A tryptophan, set in a strand among mostly hydrophobic residues and near loops rich in lysine, distinguishes this site on a bacterial DUF1579 domain-containing protein.

Target sequence: MVALFAALILAKAETPLDRLPGKWTSLETLTKGDGSKATLRLKGENRWIYPGELLEISESYRIDGEKEDGNNHILIRLHPDGKMTMWWHVPKAAKPLTFEGTSDEKGLVFTQDNGRLRISYMWDGKDDYDAKLEVKAPDKAEWQSRTVARYTRQK

Starting minibinder, 64 residues: MEFDVDSEEIAYDVFYFFLIGGSPPPTVEEGLKKLRKKLEKVPNMSEELIEEILKEYKELMTDD

Modelled complex:
């Protein structure tokens, strides 16, 4: 029994989310409504809440020129079939933005239930990734890239 | 050569920046007023698109 239990622990399968745990920083350029640009500076700490099943992304950020920090809280559930659900809770919202996700060797793609937002994580080695936010306006067939942020792992 | 800018693209940028930027409004009603004011500044903005975005904001901010 003990030997079998130890073998099961050692045989824990890799998950598509394994790149995300850790401490991260990023710089992001946002396009404001008037067309001007703003810099967003972000620190994040991502961790398993339930290993292999539920991952938390906790981020704090400051947009240059704004007086107060912002925060993101995101949960990602990995389902047994390899699909994922993401909940992105913005401040003061009564309910999270909800996404369904898939993965491949290059990263993760999450599409919002209402089809308006798409979030992509694009791996670049083990210590860097790009995160991309895309929007799709009503009556448009194509996704439009709005932000791309480079995340770098901290020690 | 200037790239073409779609008012819908700008409006959704305004919306999502509003969701993630700065301090959130204290009430849904104040949020709707502030968001509408920002959307009205978008060039060539249609009332139909404003109302669509305000509806989405209200649904996000209101418990059902």
């Amino acid at each position: 029994m003990v030997a079998l239990f130890a073998a099961l622990i050692l045989a824990k399968a890799e998950t598509p989310l394994d790149r995300l745990p850790g401490k991260w920083t990023s710089l992001e350029t946002l396009t404001k409504g008037d067309g001007s640009k703003a810099t967003l500076r972000l620190k994040g700490e991502n961790r398993w809440i339930y290993p292999g099943e539920l991952l938390e992304i906790s981020e704090s950020y400051r947009i240059d020129g704004e007086k107060e920090d912002g925060n993101n809280h995101i949960l990602i559930r990995l389902h047994p079939d390899g699909k994922m659900t993401m909940w992105w809770h913005v401040p003061k919202a009564a309910k999270p933005l909800t996404f369904e996700g898939t993965s491949d060797e290059k990263g993760l793609v999450f599409t919002q239930d209402n089809g308006r937002l798409r979030i992509s994580y694009m791996w670049d080695g083990k210590d860097d990734y790009d995160a991309k936010l895309e929007v799709k306006a009503p009556d448009k067939a194509e996704w439009q890239s709005r932000t791309v942020a480079r995340y770098t792992r901290q020690k | 050569m200037e790239f073409d800018v779609d008012s819908e693209e700008i409006a959704y940028d305004v919306f999502y920046f509003f969701l993630i930027g700065g301090s959130p409004p204290p009430t849904v009603e104040e949020g709707l007023k502030k968001l509408r004011k920002k959307l009205e500044k978008v060039p060539n903005m249609s009332e139909e698109l404003i109302e669509e975005i305000l509806k989405e904001y209200k649904e996000l901010m209101t418990d059902d």

All structures and binding effects here are computed, not measured. Every mutation is made in the binder, on the best sequence so far, called the working design.

Against the target, Glu56Lys/Glu59His is predicted to make a worse binder. Both mutations remove acidic groups from helix 3. Neither this variant nor the start can be docked reliably, so contacts offer no explanation. The start remains the working design.

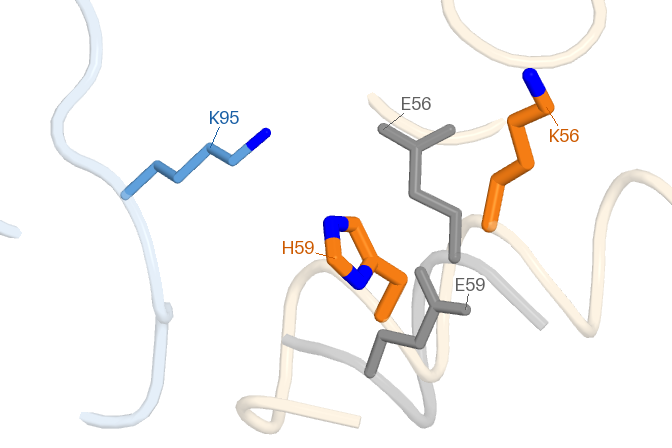
Glu56Lys/Glu59His near target Lys95, with the old binder laid onto the new pose, old side chains gray, new ones orange and the target blue. Dashes in these pictures mark polar contacts in a single prediction; some don't hold up in repeat predictions, and the text doesn't count them.

Val5Lys/Phe17Tyr is modelled as affinity-enhancing, and the binder now takes a defined pose. Tyr17, in helix 1, rests against target Leu30 and Lys32 and hydrogen-bonds to target Glu66, while Lys5, in a loop, finds no lasting partner. The added hydroxyl may help, though neither mutation is tested alone. Both are kept.

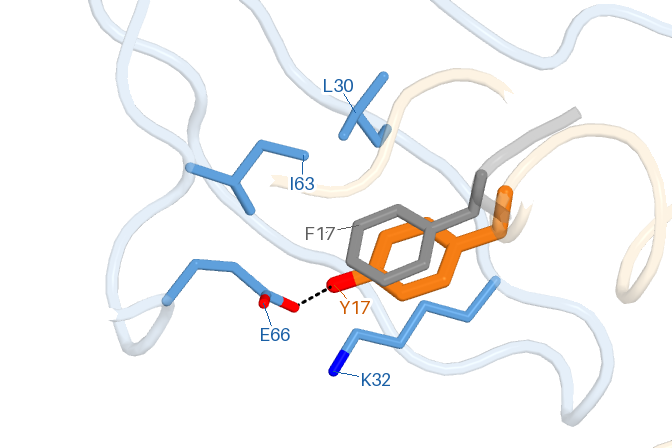
Phe17Tyr with target Leu30, Lys32, Ile63 and Glu66.

After Tyr17Lys/Gly22His, the binder is expected to lose affinity relative to the working design, and its pose becomes uncertain again. A positive charge replaces the ring that lay against target Leu30 and Lys32, and histidine replaces a loop glycine that only grazed target Glu66, Glu68 and Asp69. Either could be responsible, and both are dropped.

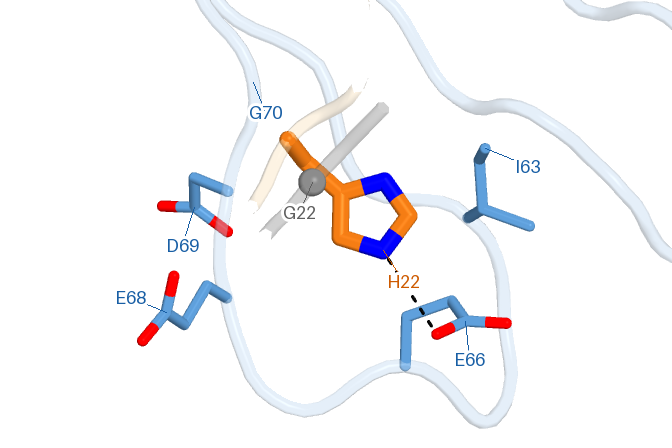
Gly22His with target Ile63, Glu66, Glu68 and Asp69.

With Lys5Ala, the modelled binder appears to bind just as tightly. Neither side chain holds a steady target contact, which fits the outcome, although binder Tyr16 now meets target Leu30. Lys5 stays.

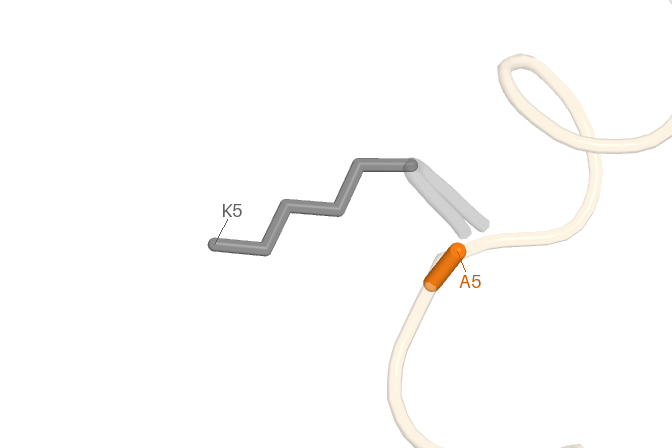
Lys5Ala, with the old binder laid onto the new pose and no target residue close enough to draw.

Gly21Phe/Glu59Asp strengthens predicted binding. Gly21 in helix 1 only brushed target Ile63, whereas phenylalanine nestles among target Leu30, Leu40, Tyr61, Ile63 and Leu133. Position 59 keeps its backbone hydrogen bond to target Lys95. Binder Tyr16, Leu19 and Glu56 also gain contacts with target Arg116, Val90 and Asn114, respectively. Filling the hydrophobic patch is a plausible cause, but the two effects are not separated. The pair joins the working design.

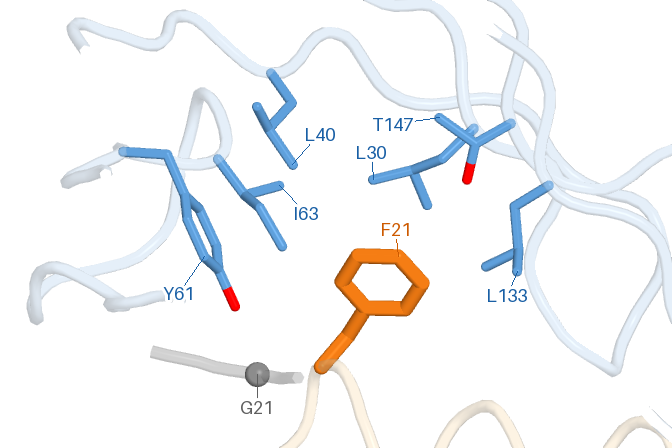
Gly21Phe with target Leu30, Leu40, Tyr61, Ile63, Leu133 and Thr147.

The Asp13Glu variant shows essentially unchanged computed binding. This helix 1 position gives up its salt bridge to target Arg146 and merely skims that residue and Gln144. New packing of binder Tyr12 on target Ala137, and of binder Glu56 on target Arg116, may compensate. The variant is not adopted.

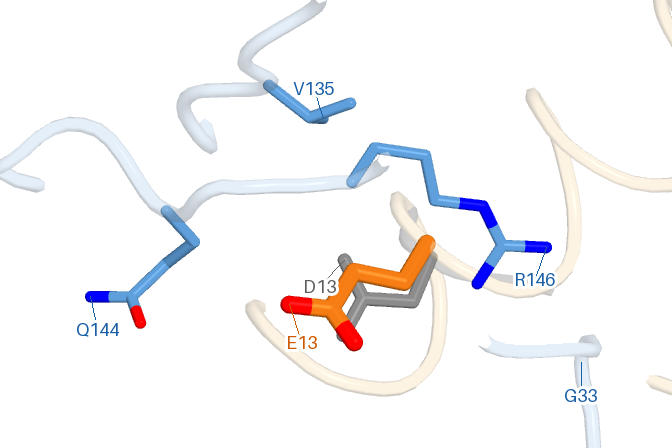
Asp13Glu with target Val135, Gln144 and Arg146.

Tyr16Leu/Asp63Tyr makes for a poorer binder in the prediction. Tyr16 in helix 1 lay against target Arg116 and Leu117, while leucine turns to target Leu133, Val135 and Arg146. In the terminal loop, Tyr63 makes fuller contact with target Ala94 than aspartate did. Losing the ring at 16 may outweigh that gain. Neither mutation is kept.

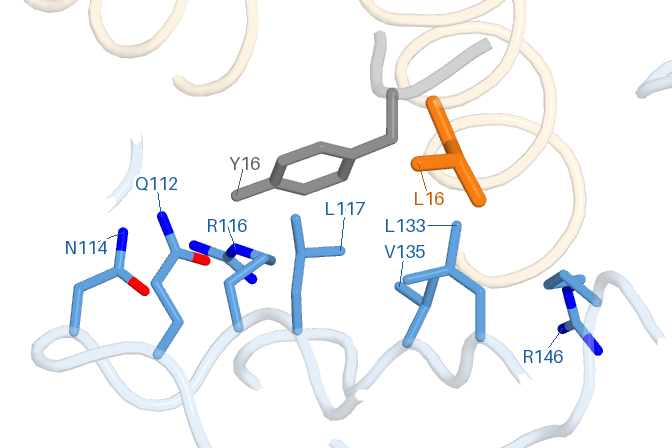
Tyr16Leu with target Arg116, Leu117, Leu133, Val135 and Arg146.

Glu9Gln is computed to enhance affinity. Glu9 in helix 1 leaned on target Lys140, whereas glutamine hydrogen-bonds to the backbone of target Val135 and Ala137 and lies against Gln144. Its flexible amide can both donate and accept hydrogen bonds, which probably suits this stretch of backbone. The gain comes despite a lost salt bridge between binder Asp6 and target Lys140. Gln9 is carried forward.

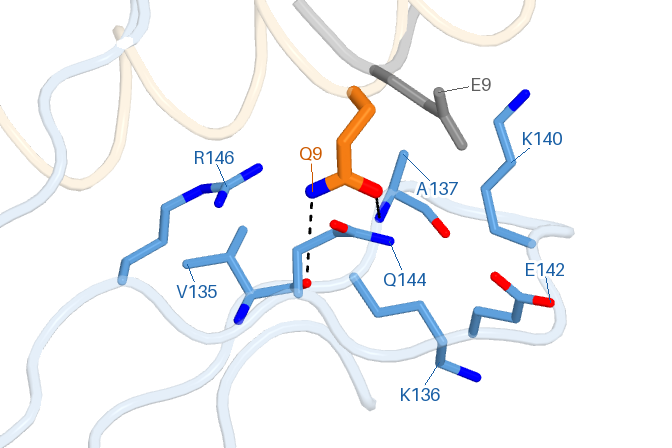
Glu9Gln with target Val135, Ala137, Lys140 and Gln144.

After Ile20Leu, predicted affinity is about level with the working design. Both isomers sit against target Trp88 from helix 1 and make a backbone hydrogen bond to target Tyr61, so the tryptophan seems to accept either shape. Ile20 stays.

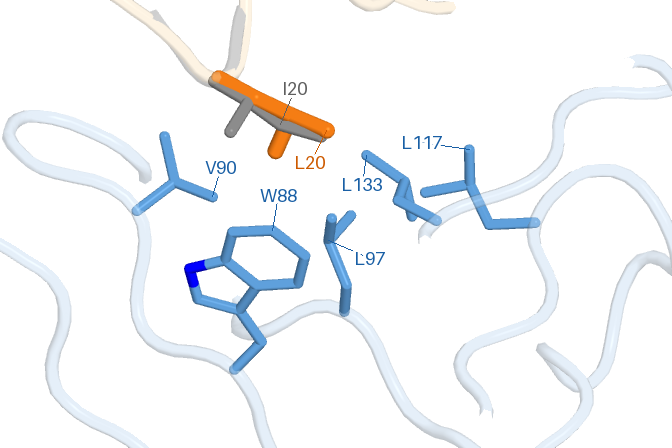
Ile20Leu with target Trp88, Val90, Leu97, Leu117 and Leu133.

With Lys5Leu/Tyr16Val, the modelled binder appears to bind less tightly. Leu5 loses the backbone hydrogen bond that Lys5 by now makes to target Lys140. Val16 still touches target Leu117 and Val135 but no longer Arg116. Both aliphatic replacements of Tyr16 give up that arginine, suggesting that the ring matters, although each comes with a second mutation. The pair is set aside.

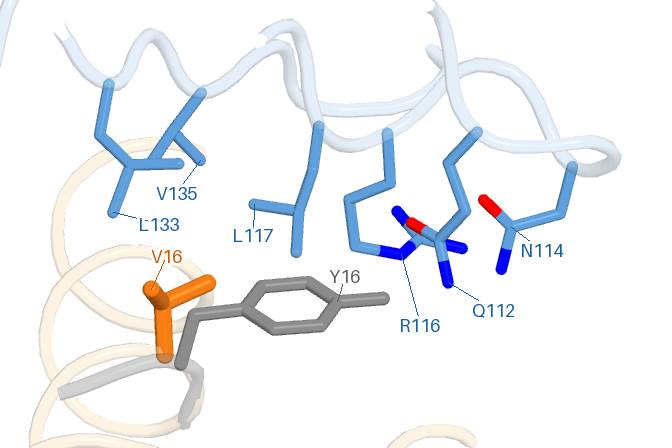
Tyr16Val with target Arg116, Leu117 and Val135.

Gln9His/Asp64His greatly weakens predicted binding. His9 lies against target Ala137, Lys140 and Gln144 but makes neither of glutamine's bonds to the target backbone. At the C-terminus, His64 forfeits the salt bridge to target Lys95, and binder Asp59 and Thr62 lose their backbone bonds to that lysine. Disturbing two polar anchors at once may explain the size of the drop. The working design stands.

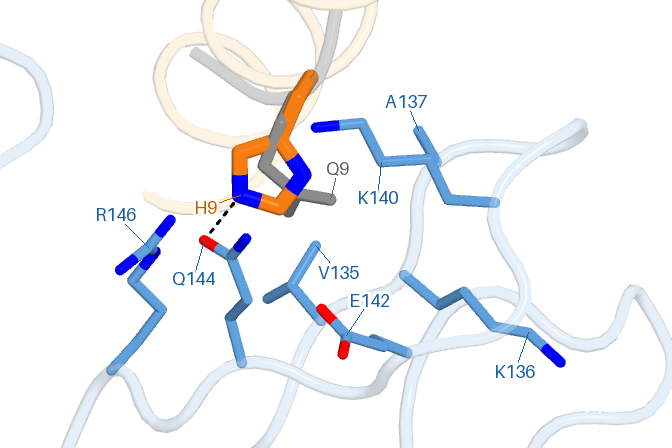
Gln9His with target Val135, Ala137, Lys140 and Gln144.

The Met61Leu/Asp63Ala variant shows reduced computed binding. Binder Met61 in helix 3 spanned target Lys92 and Ala93, while leucine reaches only Ala93. Position 63 remains at the fringe of target Ala94. Hydrogen bonds from binder Gln9 to target Val135 and binder Thr62 to target Lys95 also disappear. Methionine's longer reach may be useful here, and neither mutation is kept.

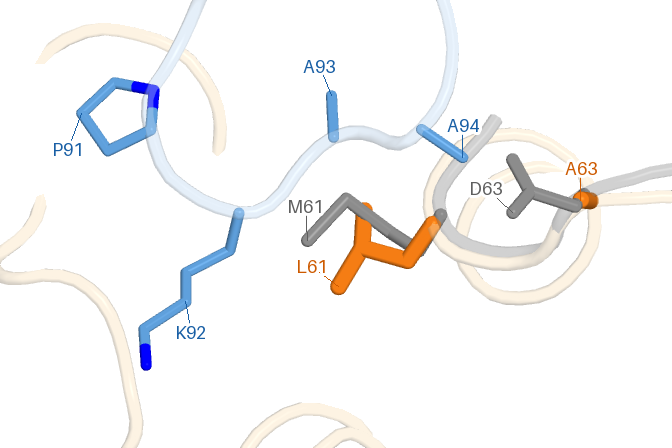
Met61Leu/Asp63Ala with target Pro91, Lys92, Ala93 and Ala94.

Glu8Gln is expected to make an essentially unchanged binder. This helix 1 position keeps its contact with target Ala137 and adds hydrogen bonds to target Asp139, while binder Gln9 loses its bond to target Val135. The gains and the loss may cancel. Glu8 stays.

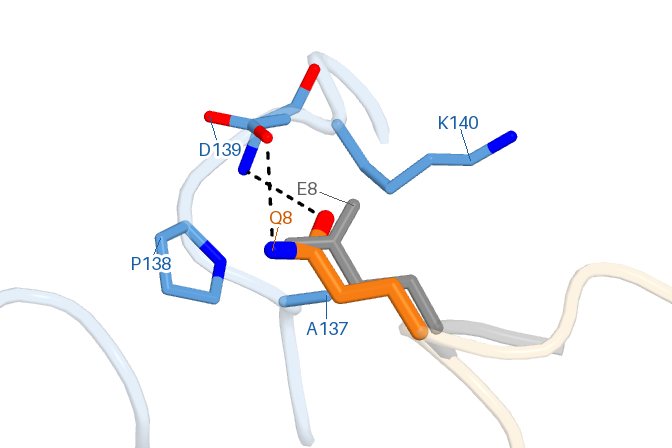
Glu8Gln with target Ala137, Pro138, Asp139 and Lys140.

Leu60Val is modelled as affinity-reducing. Valine preserves the main-chain hydrogen bonds from helix 3 to target Ala94 and Lys95 and still touches Leu97. It no longer packs against target Lys95, however, and binder Thr62 loses its bond to that residue. The shorter, beta-branched side chain probably fits less well, even with a new salt bridge from binder Asp59 to the same lysine. Leu60 stays.

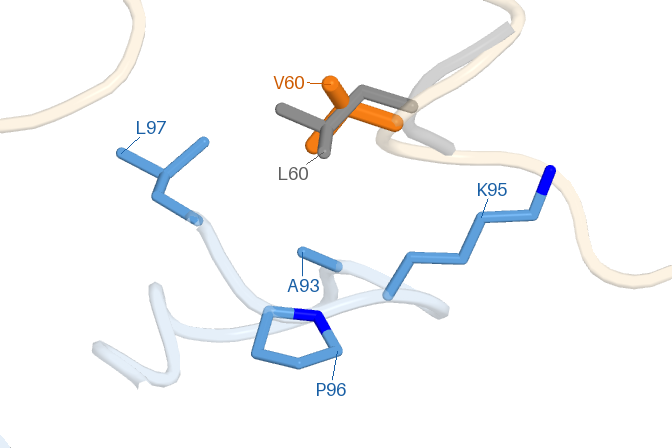
Leu60Val with target Ala93, Lys95, Pro96 and Leu97.

After Asp13Glu/Lys55Glu, the binder is predicted to gain affinity over the working design. Glu13 keeps the salt bridge to target Arg146 and also reaches Val135. Binder Asp6 regains its salt bridge to target Lys140, and binder Tyr16 hydrogen-bonds to target Gln112. Position 55 in helix 3 has no stable contact before or after, though its charge reversal might suit this lysine-rich site. Asp13Glu alone was neutral before Gln9 arrived, so the gain could reflect the new background, Glu55 or both. The pair is carried forward.

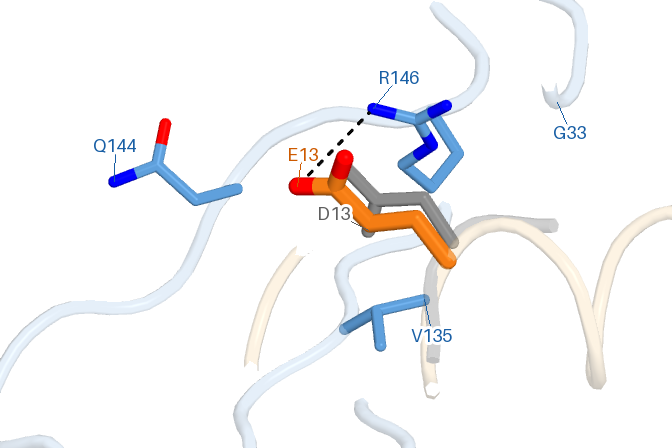
Asp13Glu with target Gly33, Val135, Gln144 and Arg146.

With Gln9Trp/Ser23His, the modelled binder appears to bind far less tightly. Trp9 still meets target Ala137 and Gln144 but makes no bonds to the target backbone, and binder Tyr12 and Tyr16 lose packing nearby. In the loop, His23 touches target Glu68 without serine's hydrogen bond. A rigid ring at 9 again seems a poor substitute for the amide, though His23 may share the blame. Both are dropped.

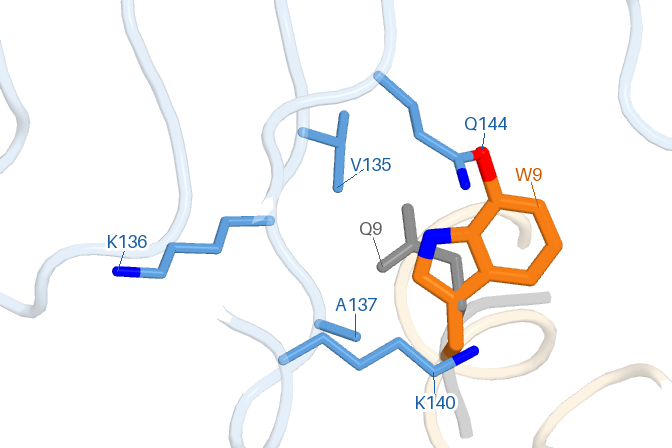
Gln9Trp with target Val135, Ala137, Lys140 and Gln144.

Glu13Asp/Pro24Gly weakens predicted binding. Asp13 holds the salt bridge to target Arg146 but falls short of Val135, and hydrogen bonds from binder Gln9 to target Val135 and binder Tyr16 to target Gln112 vanish. Gly24 trades proline's packing on target Lys92 for a backbone bond. The shorter acid or a looser loop could each account for the loss. The working design stands.

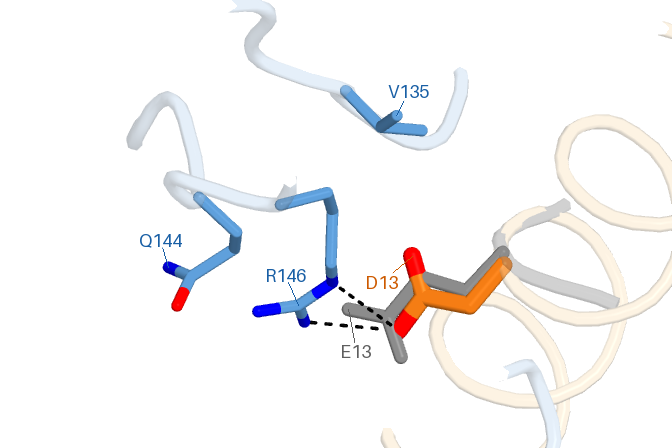
Glu13Asp with target Val135, Gln144 and Arg146.

The Glu13Tyr/Leu60Phe variant shows lower computed affinity. Tyr13 reaches target Thr31 and Gly33 but sacrifices the salt bridge to Arg146. Phe60 spreads onto target Val90, Ala93 and Pro96 but loses the main-chain bond to Lys95. Broader packing apparently does not repay the lost polar interactions, and neither mutation is kept.

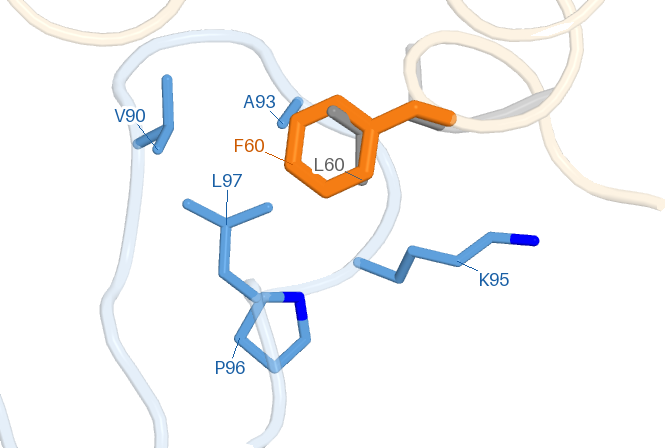
Leu60Phe with target Val90, Ala93, Lys95, Pro96 and Leu97.

The best design overall carries Val5Lys/Glu9Gln/Asp13Glu/Phe17Tyr/Gly21Phe/Lys55Glu/Glu59Asp. It is predicted to bind far better than the start, with a confidently modelled interface.

Final sequence: MEFDKDSEQIAYEVFYYFLIFGSPPPTVEEGLKKLRKKLEKVPNMSEELIEEILEEYKDLMTDD

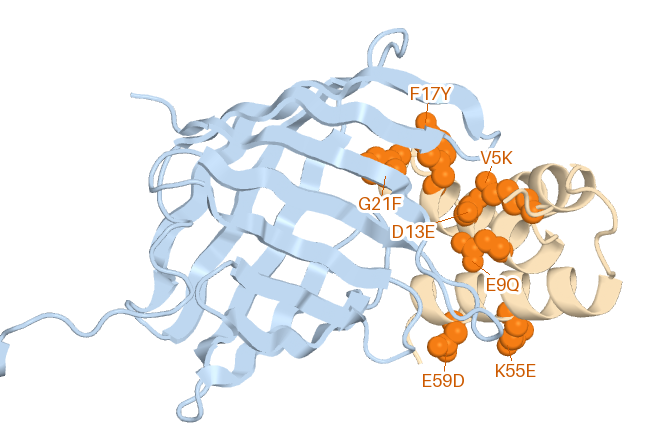
The final complex, with the target pale blue, the binder pale orange and side chains that differ from the start as orange spheres.

The predictions favor a binder whose first helix combines hydrophobic packing with well-placed polar groups. Phe21 covers the patch around target Leu40, Tyr61 and Leu133, and either isoleucine or leucine at 20 serves against target Trp88. Tyrosines at 16 and 17 lie along target Arg116 and Lys32. Glutamine at 9, the only gain traced to a single mutation, bonds to the target backbone at Val135 and Ala137, while an acid at 13, probably best as glutamate, pairs with target Arg146. From helix 3 and the tail, the predictions favor Leu60 and Met61 against the target loop from Lys92 to Lys95, with acids at 59 and 64 beside that last lysine.

They disfavor valine at 60 and, on the less certain evidence of paired mutations, rings at 9, 13 or 60, aliphatic residues at 16, lysine at 17 and loss of the terminal acid. Extra bulk is best avoided where it displaces a hydrogen bond to the target backbone or a salt bridge.